# A minibinder against a bacterial nucleotidyltransferase domain

An arginine projected from one of the target's helices, with aromatic side chains around it and an exposed strand nearby. That was our site, on a bacterial nucleotidyltransferase domain-containing protein, and facing it was a 90-residue minibinder. All the structures here, and the verdicts on binding drawn from them, were computed rather than measured.

The target: MIRLKRLPANIEQKLPELSKKLEAHEKVSSFYIFGSLATGNLRPLSDLDFAILLSKGIPKENFFEIELNLRELIESTLKTEEFDLVVLNSAPPGFSYNVLKTGKLLFCKDREQLINFRERVVKYYLDFRYFRDQFTSAFLEGIGYCGRKDR

The starting binder: SNYEDYSPEDQELIDKAREMSVKVLKEELSERELRNGLLNVEIKEIKGKRFFEIDVFLRDGTEFWIYVPTGLSDEEILEQIRKLVKKALQ

Structure prediction before any mutation:
Amino acid sequence: MIRLKRLPANIEQKLPELSKKLEAHEKVSSFYIFGSLATGNLRPLSDLDFAILLSKGIPKENFFEIELNLRELIESTLKTEEFDLVVLNSAPPGFSYNVLKTGKLLFCKDREQLINFRERVVKYYLDFRYFRDQFTSAFLEGIGYCGRKDR
Amino acid sequence: SNYEDYSPEDQELIDKAREMSVKVLKEELSERELRNGLLNVEIKEIKGKRFFEIDVFLRDGTEFWIYVPTGLSDEEILEQIRKLVKKALQ
């Protein structure tokens, strides 16, 4: 579901409890909220969005099972299925860049991991934007223009 | 540029373009396709002209962007957004 409106107030009251539960989860390293619960000019297309960075050393083949477990934890805590969860470890770089830029970090257990993650995402996206912006500038002649990048 | 850094006039322009973009995205994509999506709208000056820069980030990793002159009428801006979103999704 896509919405640009503020989330219901009772969800905001449950966030401290959710954050504590996620912080206690051994496989969660960092936790962000984004969308209407975060500040900034970037708005999600969904009402309630969470992003997590999983702990180092977790094999990629385990990500799906861990994501399902975390969704159940969030659902049981918030008493709703009306949310979206993103695992940043495998998220597209442009998406990750915007979450990191505008999202609100609620906790971080491994500062070095988060810094390294942010540096990779920022470098990749800014290098892409440099080339995209050069191409766009050369192509625009006062008419509308669009571009696309698949994952 | 952060939204708060824009003038009130430019904030109003951005808000309108965002609303139009959401409308068009809901016309062109399913709820499933738009889940976890992000929409950013800024005003950029390119070669002396002002454009809305509308960036869309979808959960499958697709990123697409459109540029629409800010000086068009509201009706023209909406139609350009519709045309360009359809083109970007082809």

A script chose the mutations, always in the binder, and each mutant was compared with the incumbent, the best design up to that point.

## Facing the target's arginines

We began with E53F. The binder's E53 formed salt bridges with the target's R129 and R132, though it also lay near the acidic D133. The sequence containing E53F was predicted to bind more loosely. It had no reliable pose, but a phenyl ring cannot pair with arginine, so the lost bridges probably mattered.

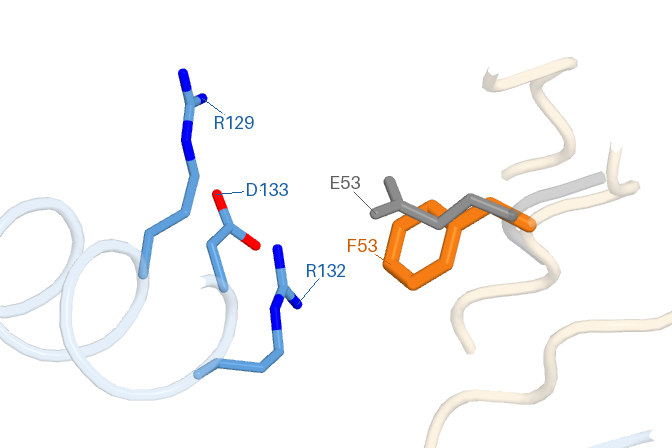
E53F beside the target's R129, R132 and D133, with the old side chain gray, the new one orange and target residues blue. Throughout, dashed lines are the polar contacts of just the one model drawn; only those that persist from model to model count as bonds in the text.

Next came N36A with E53H, replacing that same glutamate and a loop asparagine that made a backbone hydrogen bond to the target's D84. For this variant, the modelled interface bound worse. Again the placement was uncertain. Histidine offers no negative charge, though the two mutations could not be separated.

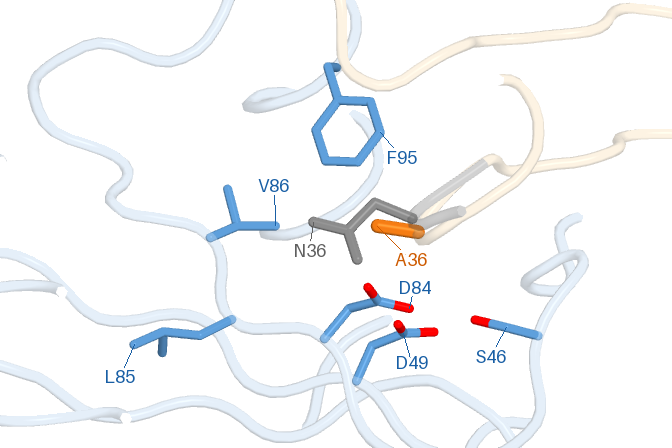
N36A near the target's D49, D84 and F95.

F64H changed a third-strand ring that lay against the target's R148. When we introduced it, we saw looser predicted binding, with no trustworthy pose. Perhaps the smaller, more polar histidine made a poorer surface for arginine. The starting design remained the incumbent.

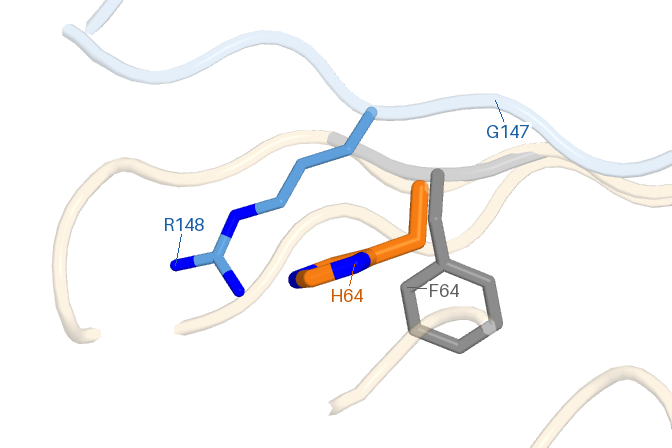
F64H beside the target's G147 and R148.

## The first and third strands

Then we had L38W with I66L. The binder's L38 touched the target's F34 and F95, and its I66 touched C146. This sequence was predicted to bind far more tightly and became the incumbent. W38 hydrogen-bonded to the backbone of the target's G94 and nestled against F95, Y97, N98 and Y125, while L66 only grazed Y145 and C146. An indole offers both a broad face and a hydrogen-bond donor, an appealing explanation, although this pair alone could not prove it.

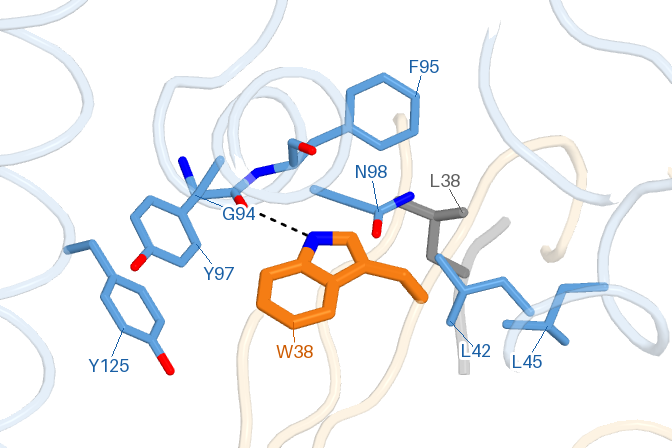
L38W among the target's G94, F95, Y97, N98 and Y125.

K44Y and L66P replaced a lysine near the target's like-charged R132 and that lightly engaged leucine. The modelled interface bound far worse. Y44 reached the target's T136 and L140, and P66 met C146, but the binder's K87 and A88 lost their hold on that cysteine. Proline lacks a backbone NH and may have distorted the strand, though the tyrosine was not cleared.

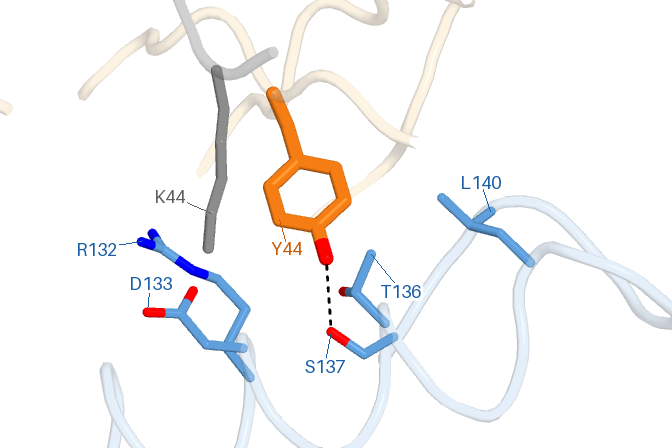
K44Y near the target's R132, T136 and L140.

P69L altered a third-strand proline that just brushed the target's G142 and G144. With it we saw tighter predicted binding, and a new incumbent. L69 rested against the target's I143 and made a backbone-to-backbone hydrogen bond with it, while the binder's L72 and Q80 also met I143. Replacing proline frees a backbone NH, which probably let the strand pairing extend.

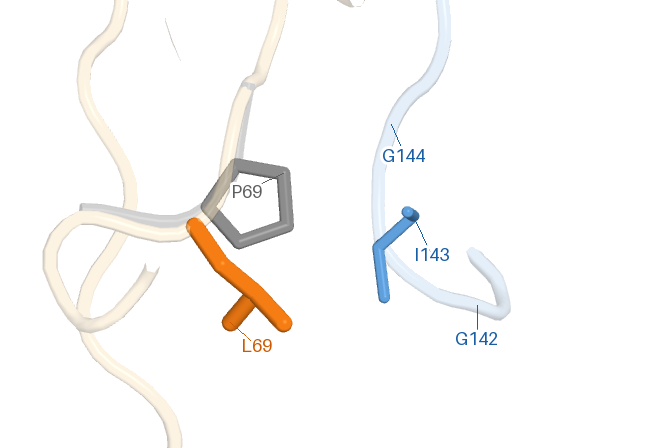
P69L alongside the target's G142, I143 and G144.

R18A came with W38Y. The binder's R18 touched the target's G40, and W38 sat in its aromatic pocket, now bonded to the backbones of both G94 and F95. This sequence was expected to bind more loosely. The pose shifted: A18 met the target's R43, while Y38 lay against F34, L42, R43, P44 and F95 and hydrogen-bonded to D49. Tyrosine apparently did not reproduce the indole's fit, although R18A may have contributed.

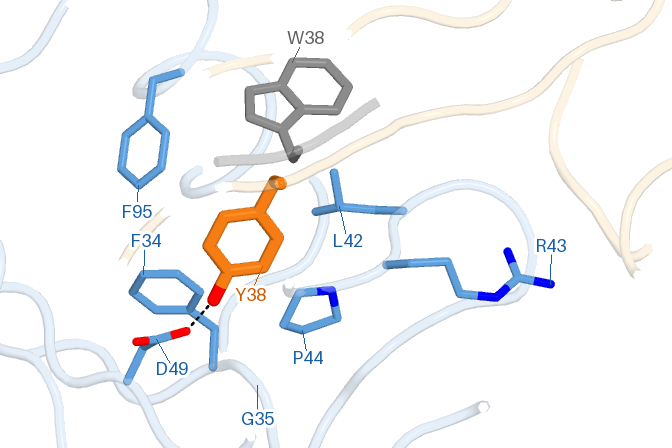
W38Y with the target's F34, L42, R43, P44, D49 and F95.

## The second strand's acids and the loop at 36 and 37

In D55Y with L89E, the aspartate had touched the target's F128 and formed a salt bridge with R132, whereas the leucine had hardly reached R148. For this variant, the computed interface bound far worse, and no dependable pose emerged. Swapping a small charge partner for a bulky ring was a plausible cause, but it was not tested alone.

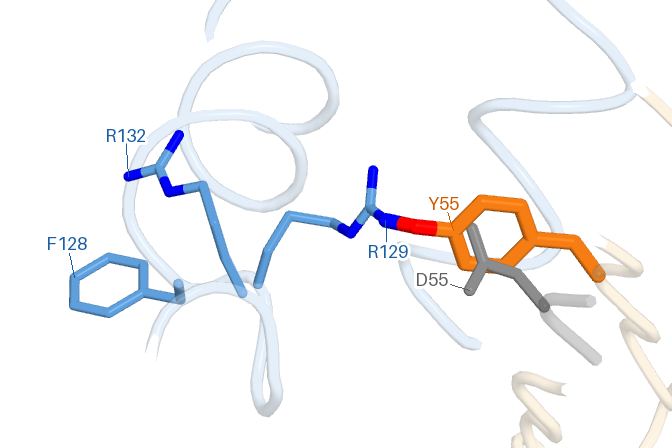
D55Y beside the target's F128, R129 and R132.

G37A and L66M changed a loop glycine, whose backbone bonded to that of the target's L42, and the leucine skimming Y145 and C146. We saw much looser predicted binding. M66 was as marginal as before, but A37 kept no stable contact, the pose moved, and the binder's neighbouring R35 and N36 lost interactions. The loop may have needed a conformation that glycine adopts more easily.

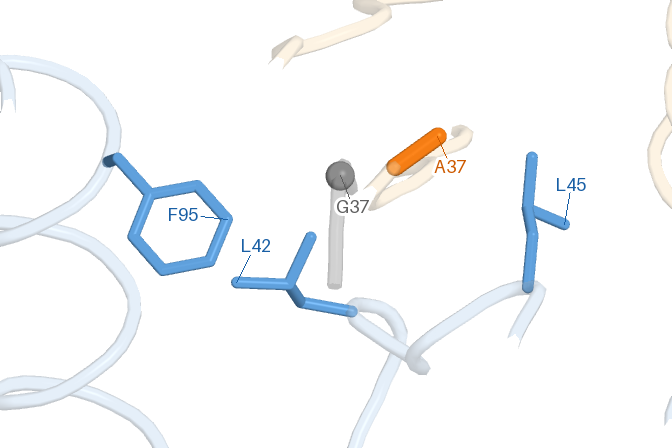
G37A near the target's L42, L45 and F95.

E53F was then tried on the current incumbent, where the glutamate both leaned on the target's R132 and formed a salt bridge with it. The sequence was predicted to bind far more loosely. F53 still touched R132, but the binder shifted and its W38 lost both hydrogen bonds to the target's backbone. Contact without charge was apparently not enough.

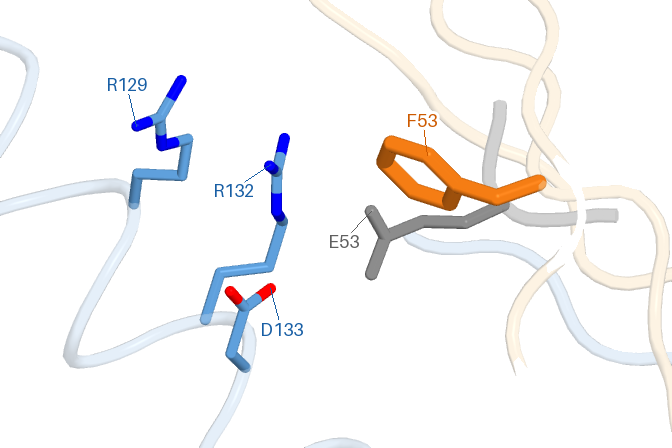
E53F with the target's R129, R132 and D133.

E53D with D55N altered both acids paired with the target's R132. The modelled interface bound far worse. The shorter D53 kept its salt bridge but no longer lay against the arginine, and N55 offered only a hydrogen bond, giving up contact with the target's F128. Reach, charge or both seemed to count.

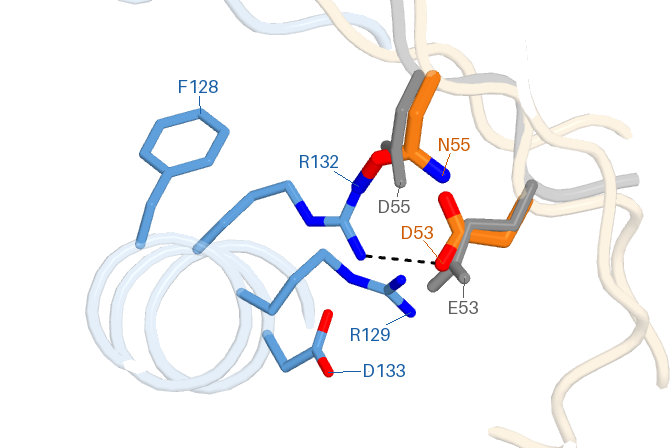
E53D and D55N facing the target's F128, R129, R132 and D133.

Next were N36D and L69H. The asparagine hydrogen-bonded to the target's D49 and touched F34, D84 and F95; the leucine paired with I143. On introducing them, we saw much looser computed binding. H69 preserved the contacts with I143, whereas D36 lost its hydrogen bond and put a negative charge near D49 and D84. Repulsion was the likelier explanation, though histidine may also have suited I143 less well.

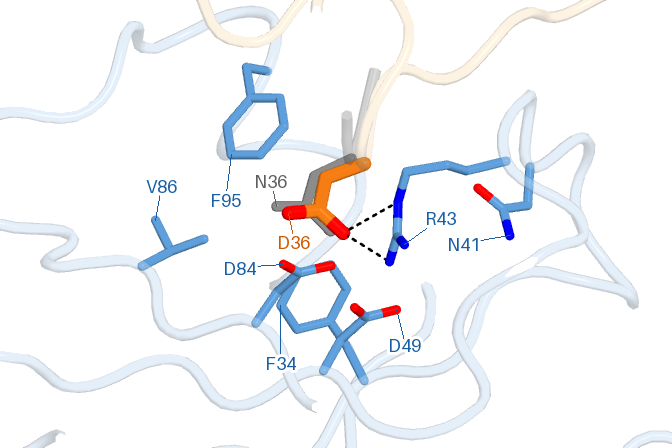
N36D near the target's F34, D49, D84 and F95.

## Around the target's P92 and F95

S21A and D60S changed a helix serine with no lasting target contact and a loop aspartate at the fringe of the target's P92. This sequence was predicted to bind more tightly and took over as incumbent. Neither new residue made additional contacts, although the binder's W65 gained the target's F135. The contacts did not really explain the result.

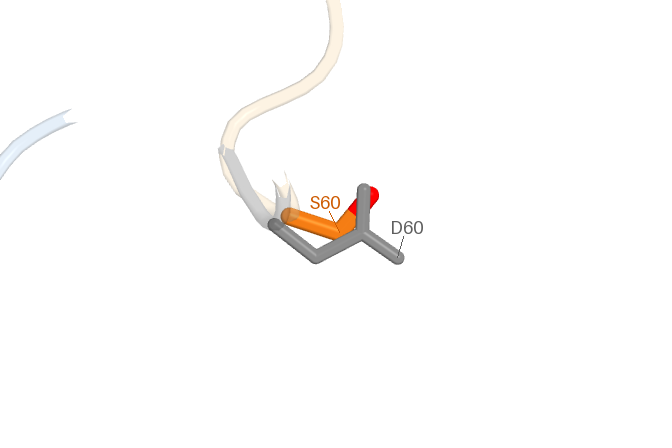
D60S, with no target residue close enough to be drawn.

W38L, on its own, restored the original leucine in place of the tryptophan lodged against the target's G94, F95, Y97, N98 and Y125. For this variant, the predicted interface bound worse. L38 reached only F34 and F95, made no hydrogen bonds, and the pose shifted. This isolated the tryptophan's value, which probably came from its size and donor together.

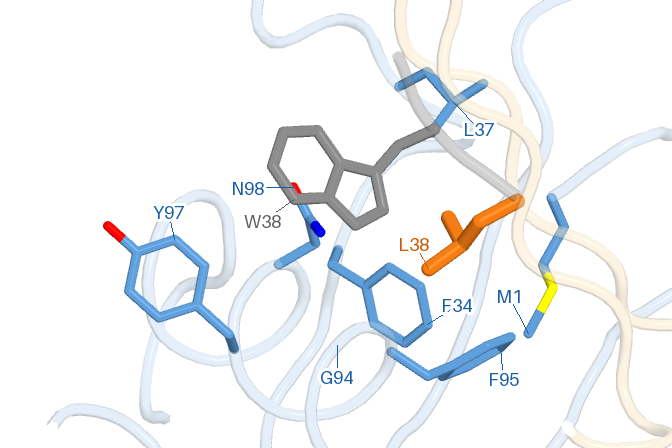
W38L among the target's F34, G94, F95, Y97 and N98.

R59F came with K87M. The binder's R59 hydrogen-bonded to the backbone of the target's L85 and rested on F95, despite the nearby positive R71; its K87 touched C146. We saw far looser modelled binding. M87 kept C146, and F59 met the target's V86, P92 and F95, but the bond to L85 vanished and the binder's N36 lost its bond to D49. Added hydrophobic contact apparently did not replace those polar links, though blame could not be apportioned.

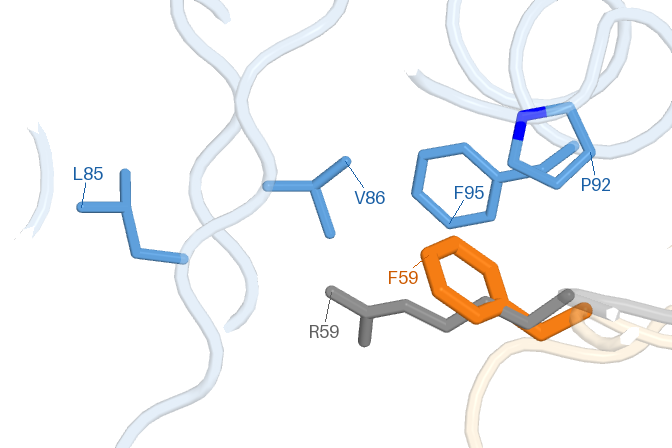
R59F beside the target's L85, V86, P92 and F95.

F57M and R59N replaced the same arginine and a ring lying against the target's G94, Y125 and F128. The sequence was predicted to bind far more loosely. In a shifted pose, M57 touched only G94 and F95, and N59 made no consistent contact. Losing either the aromatic contacts or the arginine's reach could have been responsible.

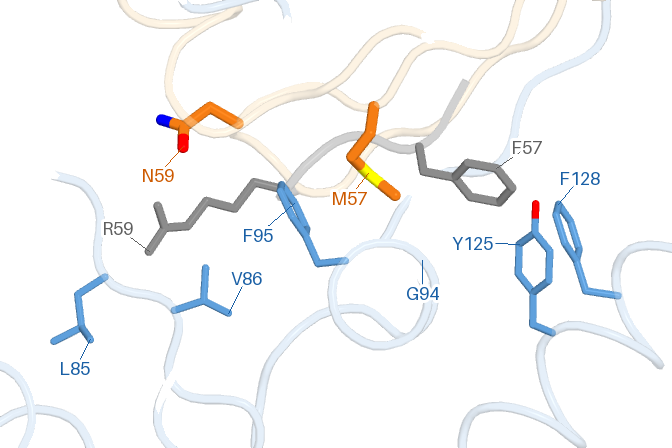
F57M and R59N near the target's L85, G94, F95, Y125 and F128.

W38L with R59K changed the tryptophan in the target's aromatic pocket and the arginine bonded to its L85. The computed interface bound worse. The pose moved, L38 met the target's F34, F95 and N98, and K59 remained near R71 without the bond to L85. Lysine seemed an incomplete substitute, but W38L alone had already been unfavourable.

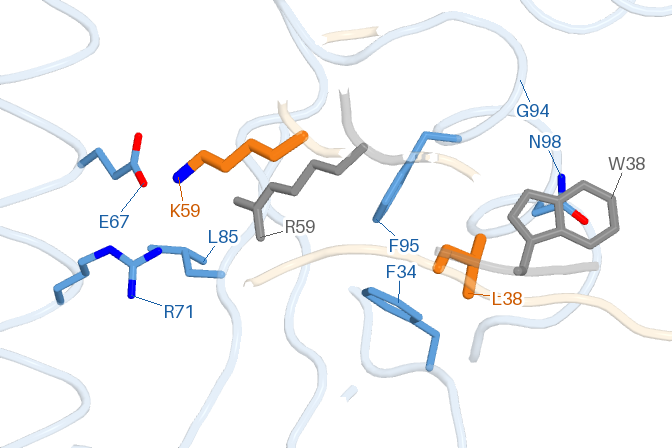
W38L and R59K with the target's F34, R71, L85, F95 and N98.

## What this target wants

The best design carried S21A, L38W, D60S, I66L and P69L. It was predicted to bind far better than the start, with a confidently modelled interface.

Its sequence: SNYEDYSPEDQELIDKAREMAVKVLKEELSERELRNGWLNVEIKEIKGKRFFEIDVFLRSGTEFWLYVLTGLSDEEILEQIRKLVKKALQ

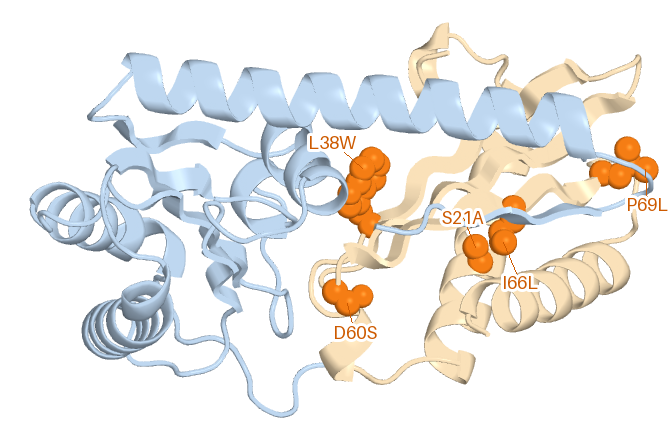
The whole final complex, with the target pale blue, the binder pale orange and side chains that differ from the start as orange spheres.

The predictions favored tryptophan at binder position 38, filling the pocket by the target's F95, Y97 and Y125 and bonding to its backbone. They favored E53 and D55 as acidic partners for the target's R132, and a leucine at 69 that paired with the target's I143 and covered its side chain. That extended the pairing made by the binder's W65 and Y67 with the target's G147 and Y145, although those two aromatics were never varied. F64 was preferred to histidine against the target's R148. More tentatively, since they changed only in pairs, the models favored a neutral N36, glycine at 37, an aromatic 57 and arginine at 59.

What the predictions disfavored was proline in the pairing strand, a smaller residue at 38, negative charge beside the target's D49 and D84, and, consistently, giving up the acids that held its R132.